Student: The target is the UPF0260 protein HWE27_07515 from Pseudomonadota: MPKQPFWKTTPLEAMTDEQWESLCDGCGKCCVYKIEDEDGELYQTDVCCQYFNADTCQCSDYENRLTLVPDCIQVTPKGAKEYEWLPNTCAYKLLAHGRDLPSWHPLVSGDPQSVHNENRSARNKVISEKRAGDLEDHVIAILIPDDPDSDPLSDFEADINPDNPSNQASKNSKK

The starting minibinder is: MDEDELRRFHFVRRPKFYYRRKRRRLRRKLFKRIMREMRRNGGFEDFFGRNPNFRYFFRKMDEYEDEFEEFMREFLREFRR

Where do they meet?

Tutor: A binder strand pairs with the target's strand at K34 to E36. Binder helices cover the target's hydrophobic I35, Y43 and V139 to I144, bordered by acids such as D37, E38, D39 and E136, while the binder's first helix reaches target I73 and Q74. Every structure and binding outcome here is computed rather than measured.

Student: Suppose I'm deciding whether to order F11→G + R33→V + N53→S. Does it bind better or worse than the start?

Tutor: Worse; predicted binding drops. Binder F11 only grazes the target, as does glycine. Valine at 33 gives up arginine's packing on target I140 and F156. Serine at 53 trades contacts with target S150 and P152 for a hydrogen bond to the I142 backbone. All three side chains shrink, and any could contribute. The start remains the working design.

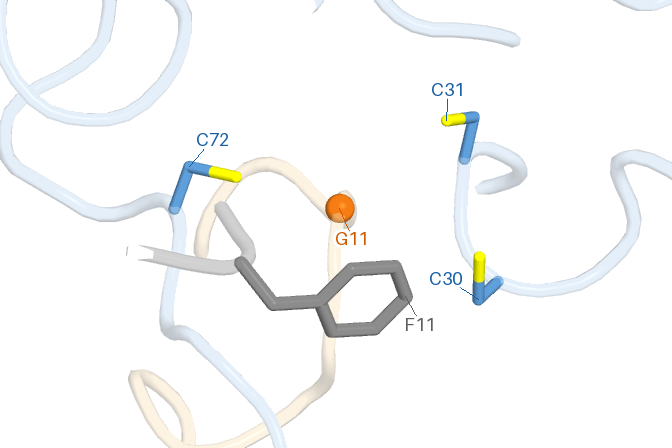
F11→G near target C30, C31 and C72, with the old side chain gray, the new orange and target residues blue. The close-ups each come from a single predicted structure, whose polar contacts are dashed; the description keeps to bonds found in a majority of the models.

Student: Does L26→E + Y56→F bind more or less avidly?

Tutor: Far less avidly, by prediction, with no reliable placement on the target. Binder L26 normally rests on target I35, Y43 and E136, and Y56 on I142 and I144. Phenylalanine keeps the ring, so I suspect the glutamate, which brings negative charge to a greasy spot edged with acids.

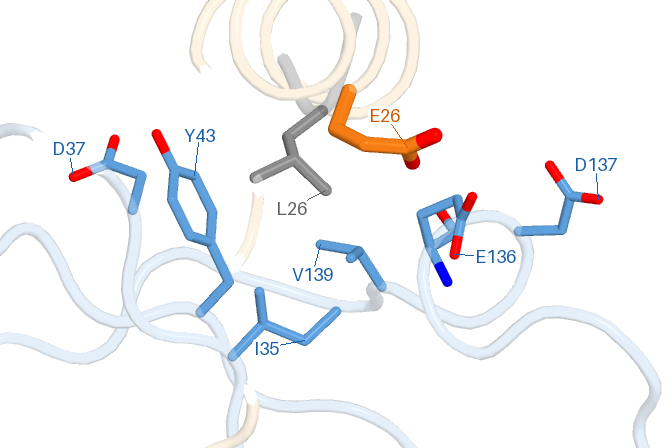
L26→E with target I35, D37, Y43 and E136.

Student: True or false: F17→A + E37→M weakens binding.

Tutor: False; predicted binding barely shifts. Alanine loses binder F17's packing on target E36, and methionine loses binder E37's faint touch on target F156. Neither contact seems important in this pose. We keep the start.

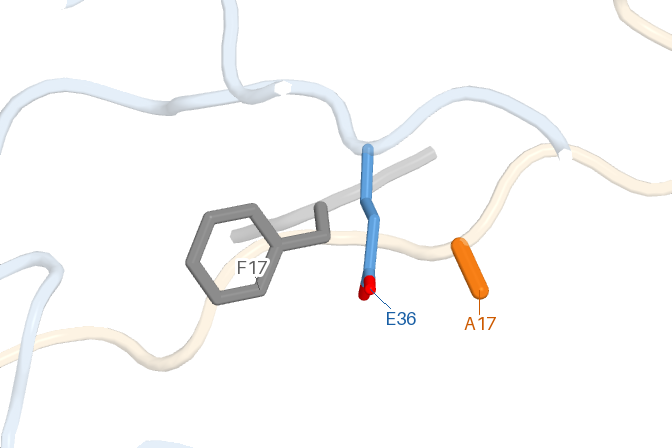
F17→A beside target E36.

Student: Is binding enhanced by K22→P + R33→Y?

Tutor: No, it is predicted to fall sharply, and the pose becomes uncertain. Binder K22 only brushes target E38, but proline could constrain the turn into the second helix. Tyrosine might also fit poorly where binder R33 lies on target I140 and F156. The two possibilities can't be separated.

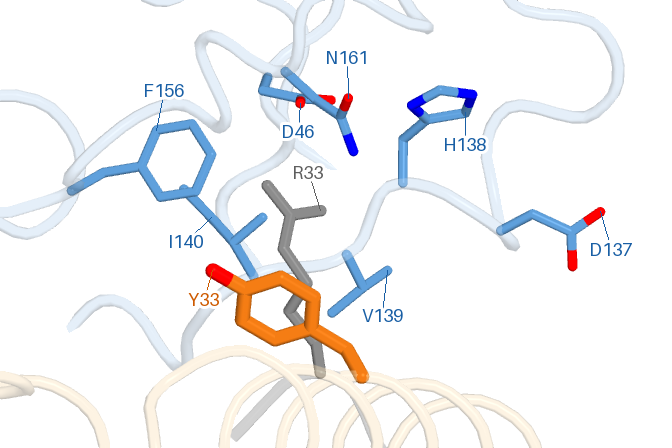
R33→Y with target D137, I140 and F156.

Student: Would R25→K + R27→H be better or worse to order?

Tutor: Neither, the prediction is about the same. Lysine at 25 preserves the salt bridge to target E136. Histidine at 27 loses the one to target E41, but still packs on and hydrogen-bonds to Y43, so that bridge looks dispensable. Neither swap is kept.

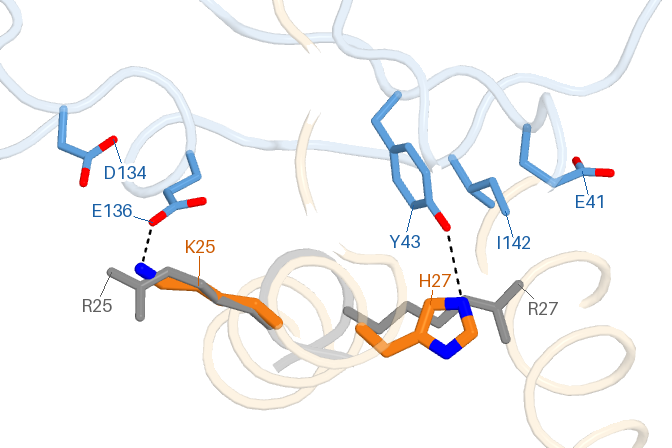
R25→K + R27→H with target E41, Y43 and E136.

Student: Is K16→N + Y18→L + P52→K a more or less avid binder?

Tutor: More avid, as modelled. Binder P52 hardly reaches the target, whereas lysine packs on target I144 and forms a salt bridge with D147, suiting both a hydrophobic and an acidic neighbor.

The binder strand also rearranges. Position 16 gives up target Y33, K34 and D71 to rest on E36, and position 18 lets go of E36 and L135. Binder Y19 takes over L135, and binder R20 pairs with E36. No single swap can take the credit, and all three enter the working design.

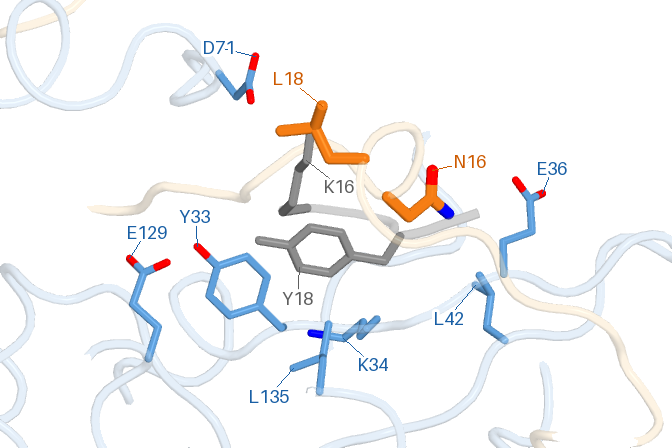
K16→N + Y18→L with target Y33, K34, E36, D71 and L135.

Student: True or false: R13→I + L26→D makes that new working design a weaker binder.

Tutor: True, it is predicted to be much weaker, with no dependable pose. Binder R13 normally lies on target W85, and L26 on target I35, D37 and Y43. Aspartate would offer little to the hydrophobic pair and repel D37, echoing the glutamate trial.

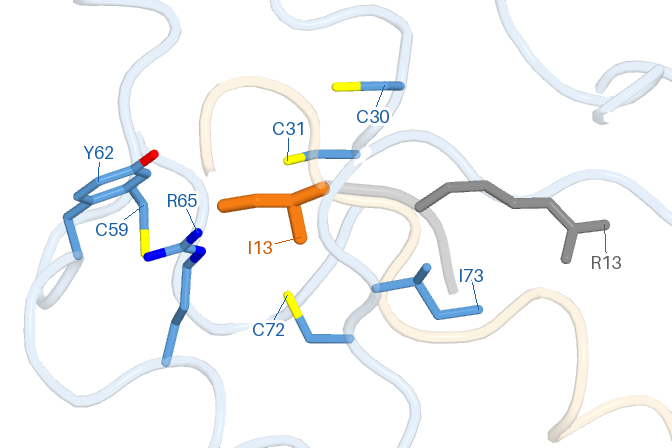
R13→I with target Y62, R65, C72 and I73.

Student: Does L26→N + N53→M enhance binding?

Tutor: No, the model has it greatly diminished and finds no convincing pose. Asparagine at 26 is uncharged but still polar against target I35 and Y43. Meanwhile, binder N53 normally hydrogen-bonds to target S150 and the I142 backbone, which methionine cannot copy. Either swap could be costly.

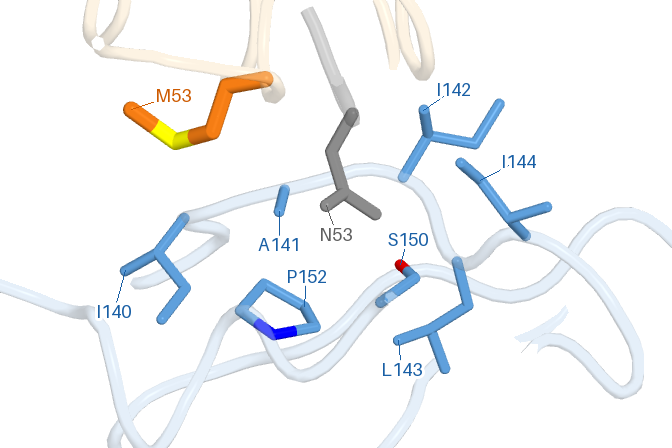
N53→M, laid onto the earlier pose, with target I142, I144, S150 and P152.

Student: If I order R13→A + R25→Q, should I expect better or worse binding?

Tutor: Neither; expect about the same. Alanine at 13 merely grazes target W85, and glutamine at 25 replaces the salt bridge to target E136 with a hydrogen bond. Neither arginine appears essential, which points further toward position 26 in the aspartate trial. The working design stands.

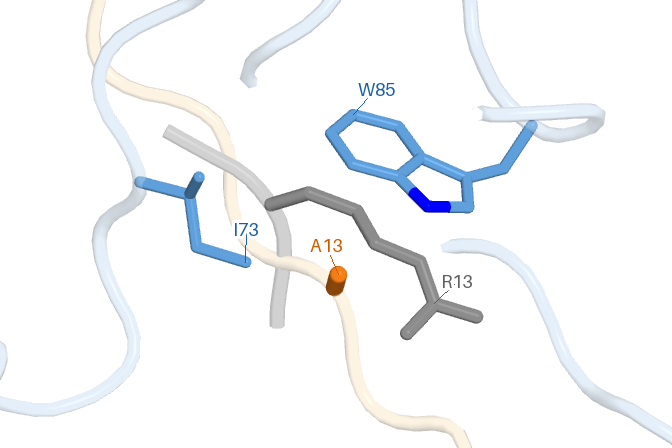
R13→A with target I73 and W85.

Student: More or less avid with R13→V + Y56→L + Y64→F?

Tutor: Less avid, the prediction says. Valine at 13 loses target W85, though alanine suggests that matters little. Both tyrosine swaps remove a hydroxyl, so binder 56 loses its hydrogen bond to target E41, and binder 64 its bond to target D39. Leucine also leaves target I142, and the pose shifts. The tyrosines plausibly help position the binder along this acidic edge.

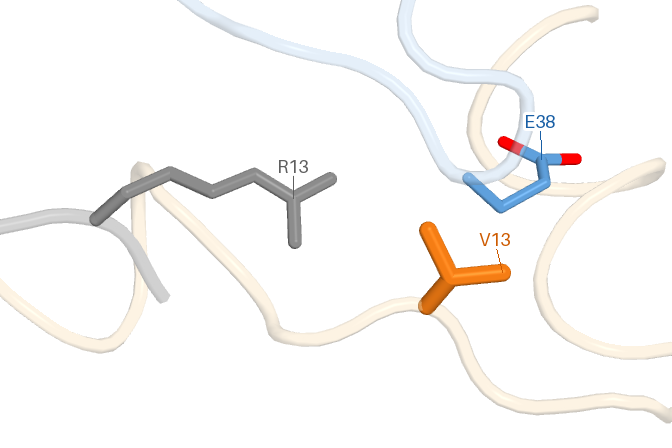
R13→V with target E38.

Student: True or false: H10→Y + L30→N weakens binding.

Tutor: True, and the predicted loss is large. Tyrosine at 10 keeps target C24 and exchanges Y62 for C30. Binder L30 spans target Y43 and V139 through I142, but asparagine retains only V139. A polar amide in the middle of that hydrophobic patch is the likelier cause.

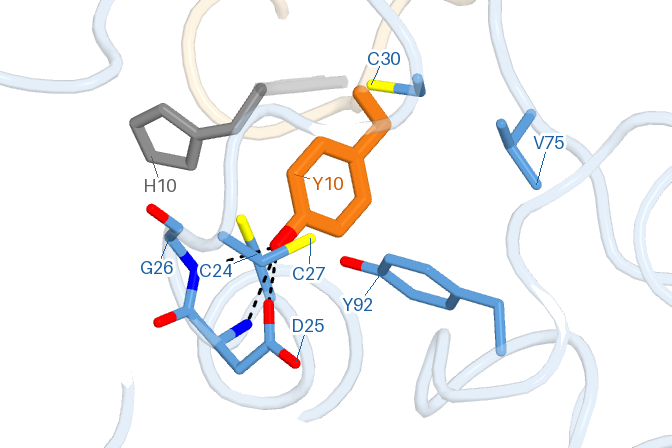
H10→Y with target C24, C27 and C30.

Student: Is binding enhanced by Y19→F + R21→I + L26→R?

Tutor: No, computed binding is heavily diminished. Phenylalanine at 19 loses firm packing on target Y33 and L135. Isoleucine at 21 keeps target I35 but loses E136 and the backbone bond to E36. Arginine at 26 does form a salt bridge with target D37, yet leaves I35. The pose shifts, and binder L30 comes off target I142. The new charge pair apparently cannot repay those losses.

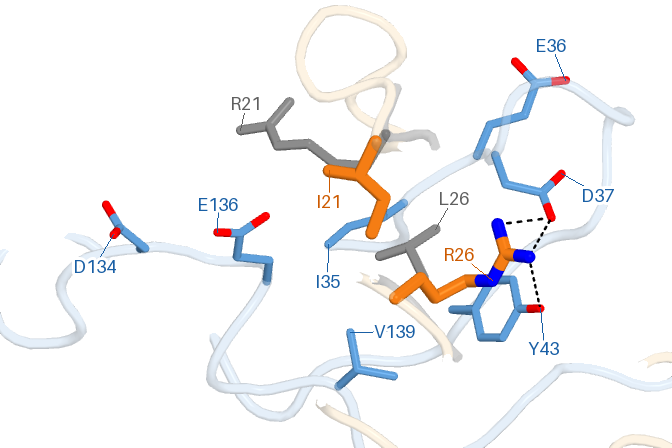
R21→I + L26→R with target I35, E36, D37 and Y43.

Student: Would Y19→V + L26→V be a better or worse order?

Tutor: Better; predicted binding improves. Valine at 19 keeps tyrosine's packing on target Y33 and L135 and adds backbone hydrogen bonds with K34 and E36. Valine favors strands, which may help that pairing. At 26, valine holds target I35 and Y43 while trading acidic D37 for hydrophobic V139. Either or both may drive the gain, and both join the working design.

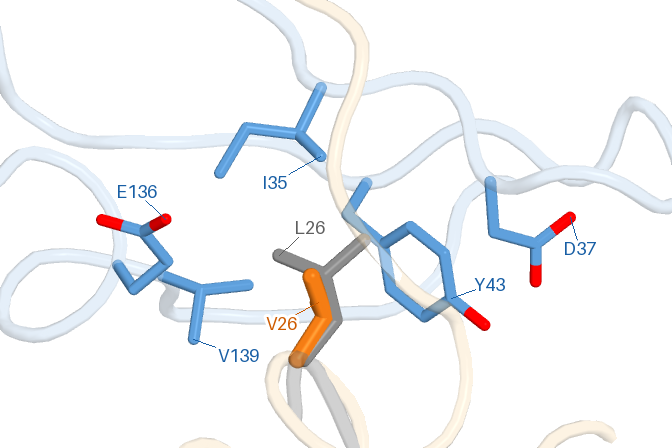
L26→V with target I35, Y43 and V139.

Student: Does K22→R + R23→A bind more or less avidly than that?

Tutor: Less avidly, in the model. Position 22 only skims target E38 either way. Alanine at 23 keeps the backbone bond to E38 but loses arginine's salt bridges with target E38 and D39. Binder R27 picks up target D37 and D39, seemingly without making up the difference.

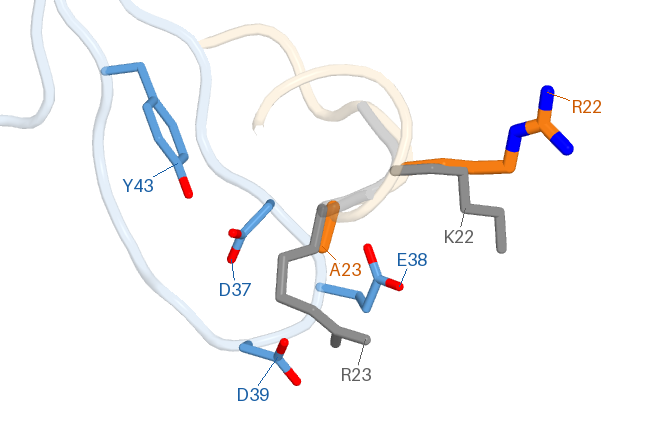
K22→R + R23→A with target D37, E38 and D39.

Student: True or false: R40→K + N53→M gives a weaker binder.

Tutor: True, far weaker by prediction. Binder R40 has no stable contact, and lysine adds one with target P162. Methionine at 53 moves to target I140, abandoning asparagine's hydrogen bonds and its packing on I144 and P152. The pose shifts, loosening binder V26 and L30. With position 26 unchanged this time, the case for N53 strengthens.

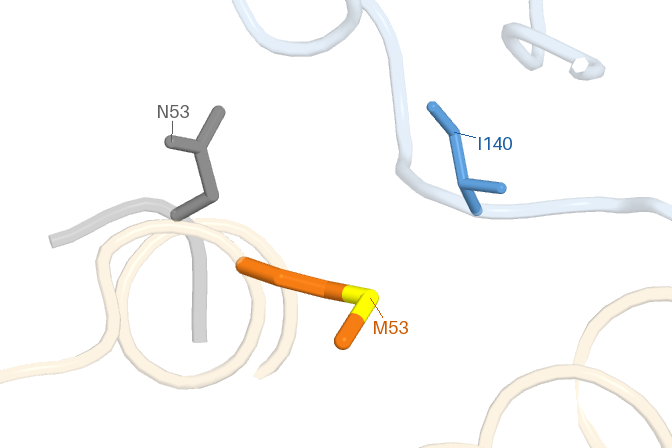
N53→M beside target I140.

Student: Does F9→W + F17→A + R23→A enhance binding?

Tutor: No, predicted binding is diminished. Tryptophan at 9 trades packing on target Q74 for a backbone bond to it, and reaches T76 and P77. Alanine at 23 again loses the salt bridges. Binder F17 now packs on target Y33 and C49 and pairs with the K34 backbone, and alanine loses all of that. A swap tolerated earlier may cost more in the rearranged strand.

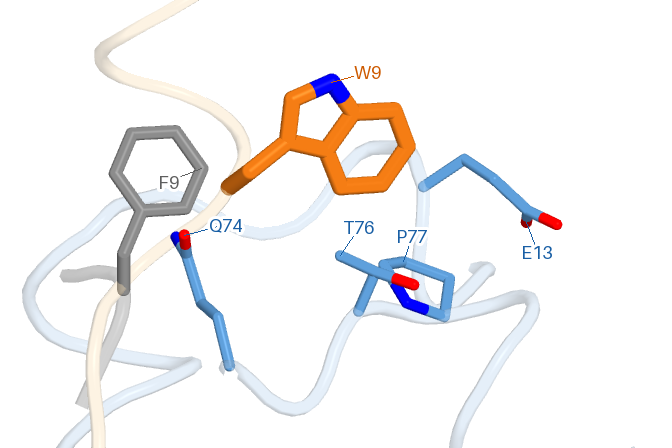
F9→W with target Q74, T76 and P77.

Student: Is R23→A + E37→M + N41→E better or worse to order?

Tutor: Worse; expected binding drops. Binder position 37 makes no steady contact either way. Position 41, previously free, now puts negative charge near target E157. Binder 23 once more loses its bridges to target E38 and D39, and the pose shifts. That recurring loss implicates R23, although repulsion may add to it.

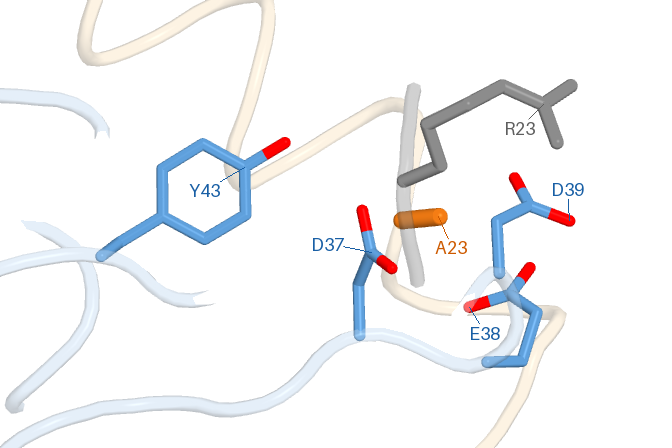
R23→A with target D37, E38 and D39.

Student: Is F11→K + R23→K + Y56→F more or less avid?

Tutor: Less avid, as computed. Lysine at 11 loses phenylalanine's packing on target C24. Lysine at 23 keeps the salt bridge to target D39 but not to E38. Phenylalanine at 56 leaves target E41 and I142 for D149 and S150. The pose shifts, and binder K52 loses target I144 and D147. Even conservative swaps may disturb this arrangement, though the blame can't be divided.

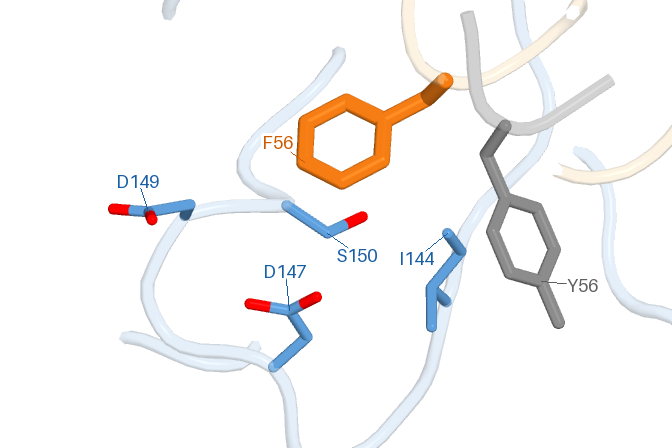
Y56→F with target I144, D147, D149 and S150.

Student: Which design comes out best overall?

Tutor: The one carrying K16→N + Y18→L + Y19→V + L26→V + P52→K. It has a confidently modelled interface and is predicted to bind far better than the start: MDEDELRRFHFVRRPNFLVRRKRRRVRRKLFKRIMREMRRNGGFEDFFGRNKNFRYFFRKMDEYEDEFEEFMREFLREFRR

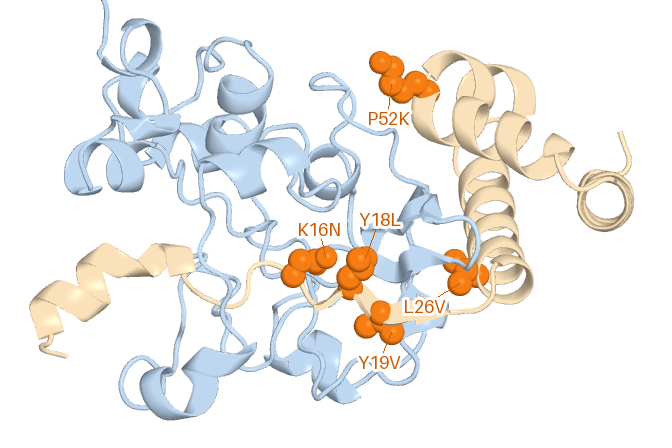
The whole final complex, with the target pale blue, the binder pale orange and the changed side chains as orange spheres.

Student: So what does this target want from a binder?

Tutor: Since the swaps come in groups, each preference is an inference. The predictions favor a hydrophobic center, with binder V26 and L30 covering target I35, Y43 and V139 to I142. Beside it, they favor a binder strand paired with target K34 to E36, with F17 and V19 packed on target Y33.

Around that center, they favor arginine at binder 23 for target E38 and D39, lysine at 52 for D147, and asparagine at 53 for S150 and the I142 backbone. Tyrosines at 56 and 64 supply hydrogen bonds to target E41 and D39. Binder positions 13, 25, 27 and 37 look more forgiving.

They argue against charged or polar side chains at 26, a polar one at 30, methionine at 53, and giving up R23 or the hydroxyl of Y56. Positive charge seems to suit this target's acidic rim, provided the center stays hydrophobic.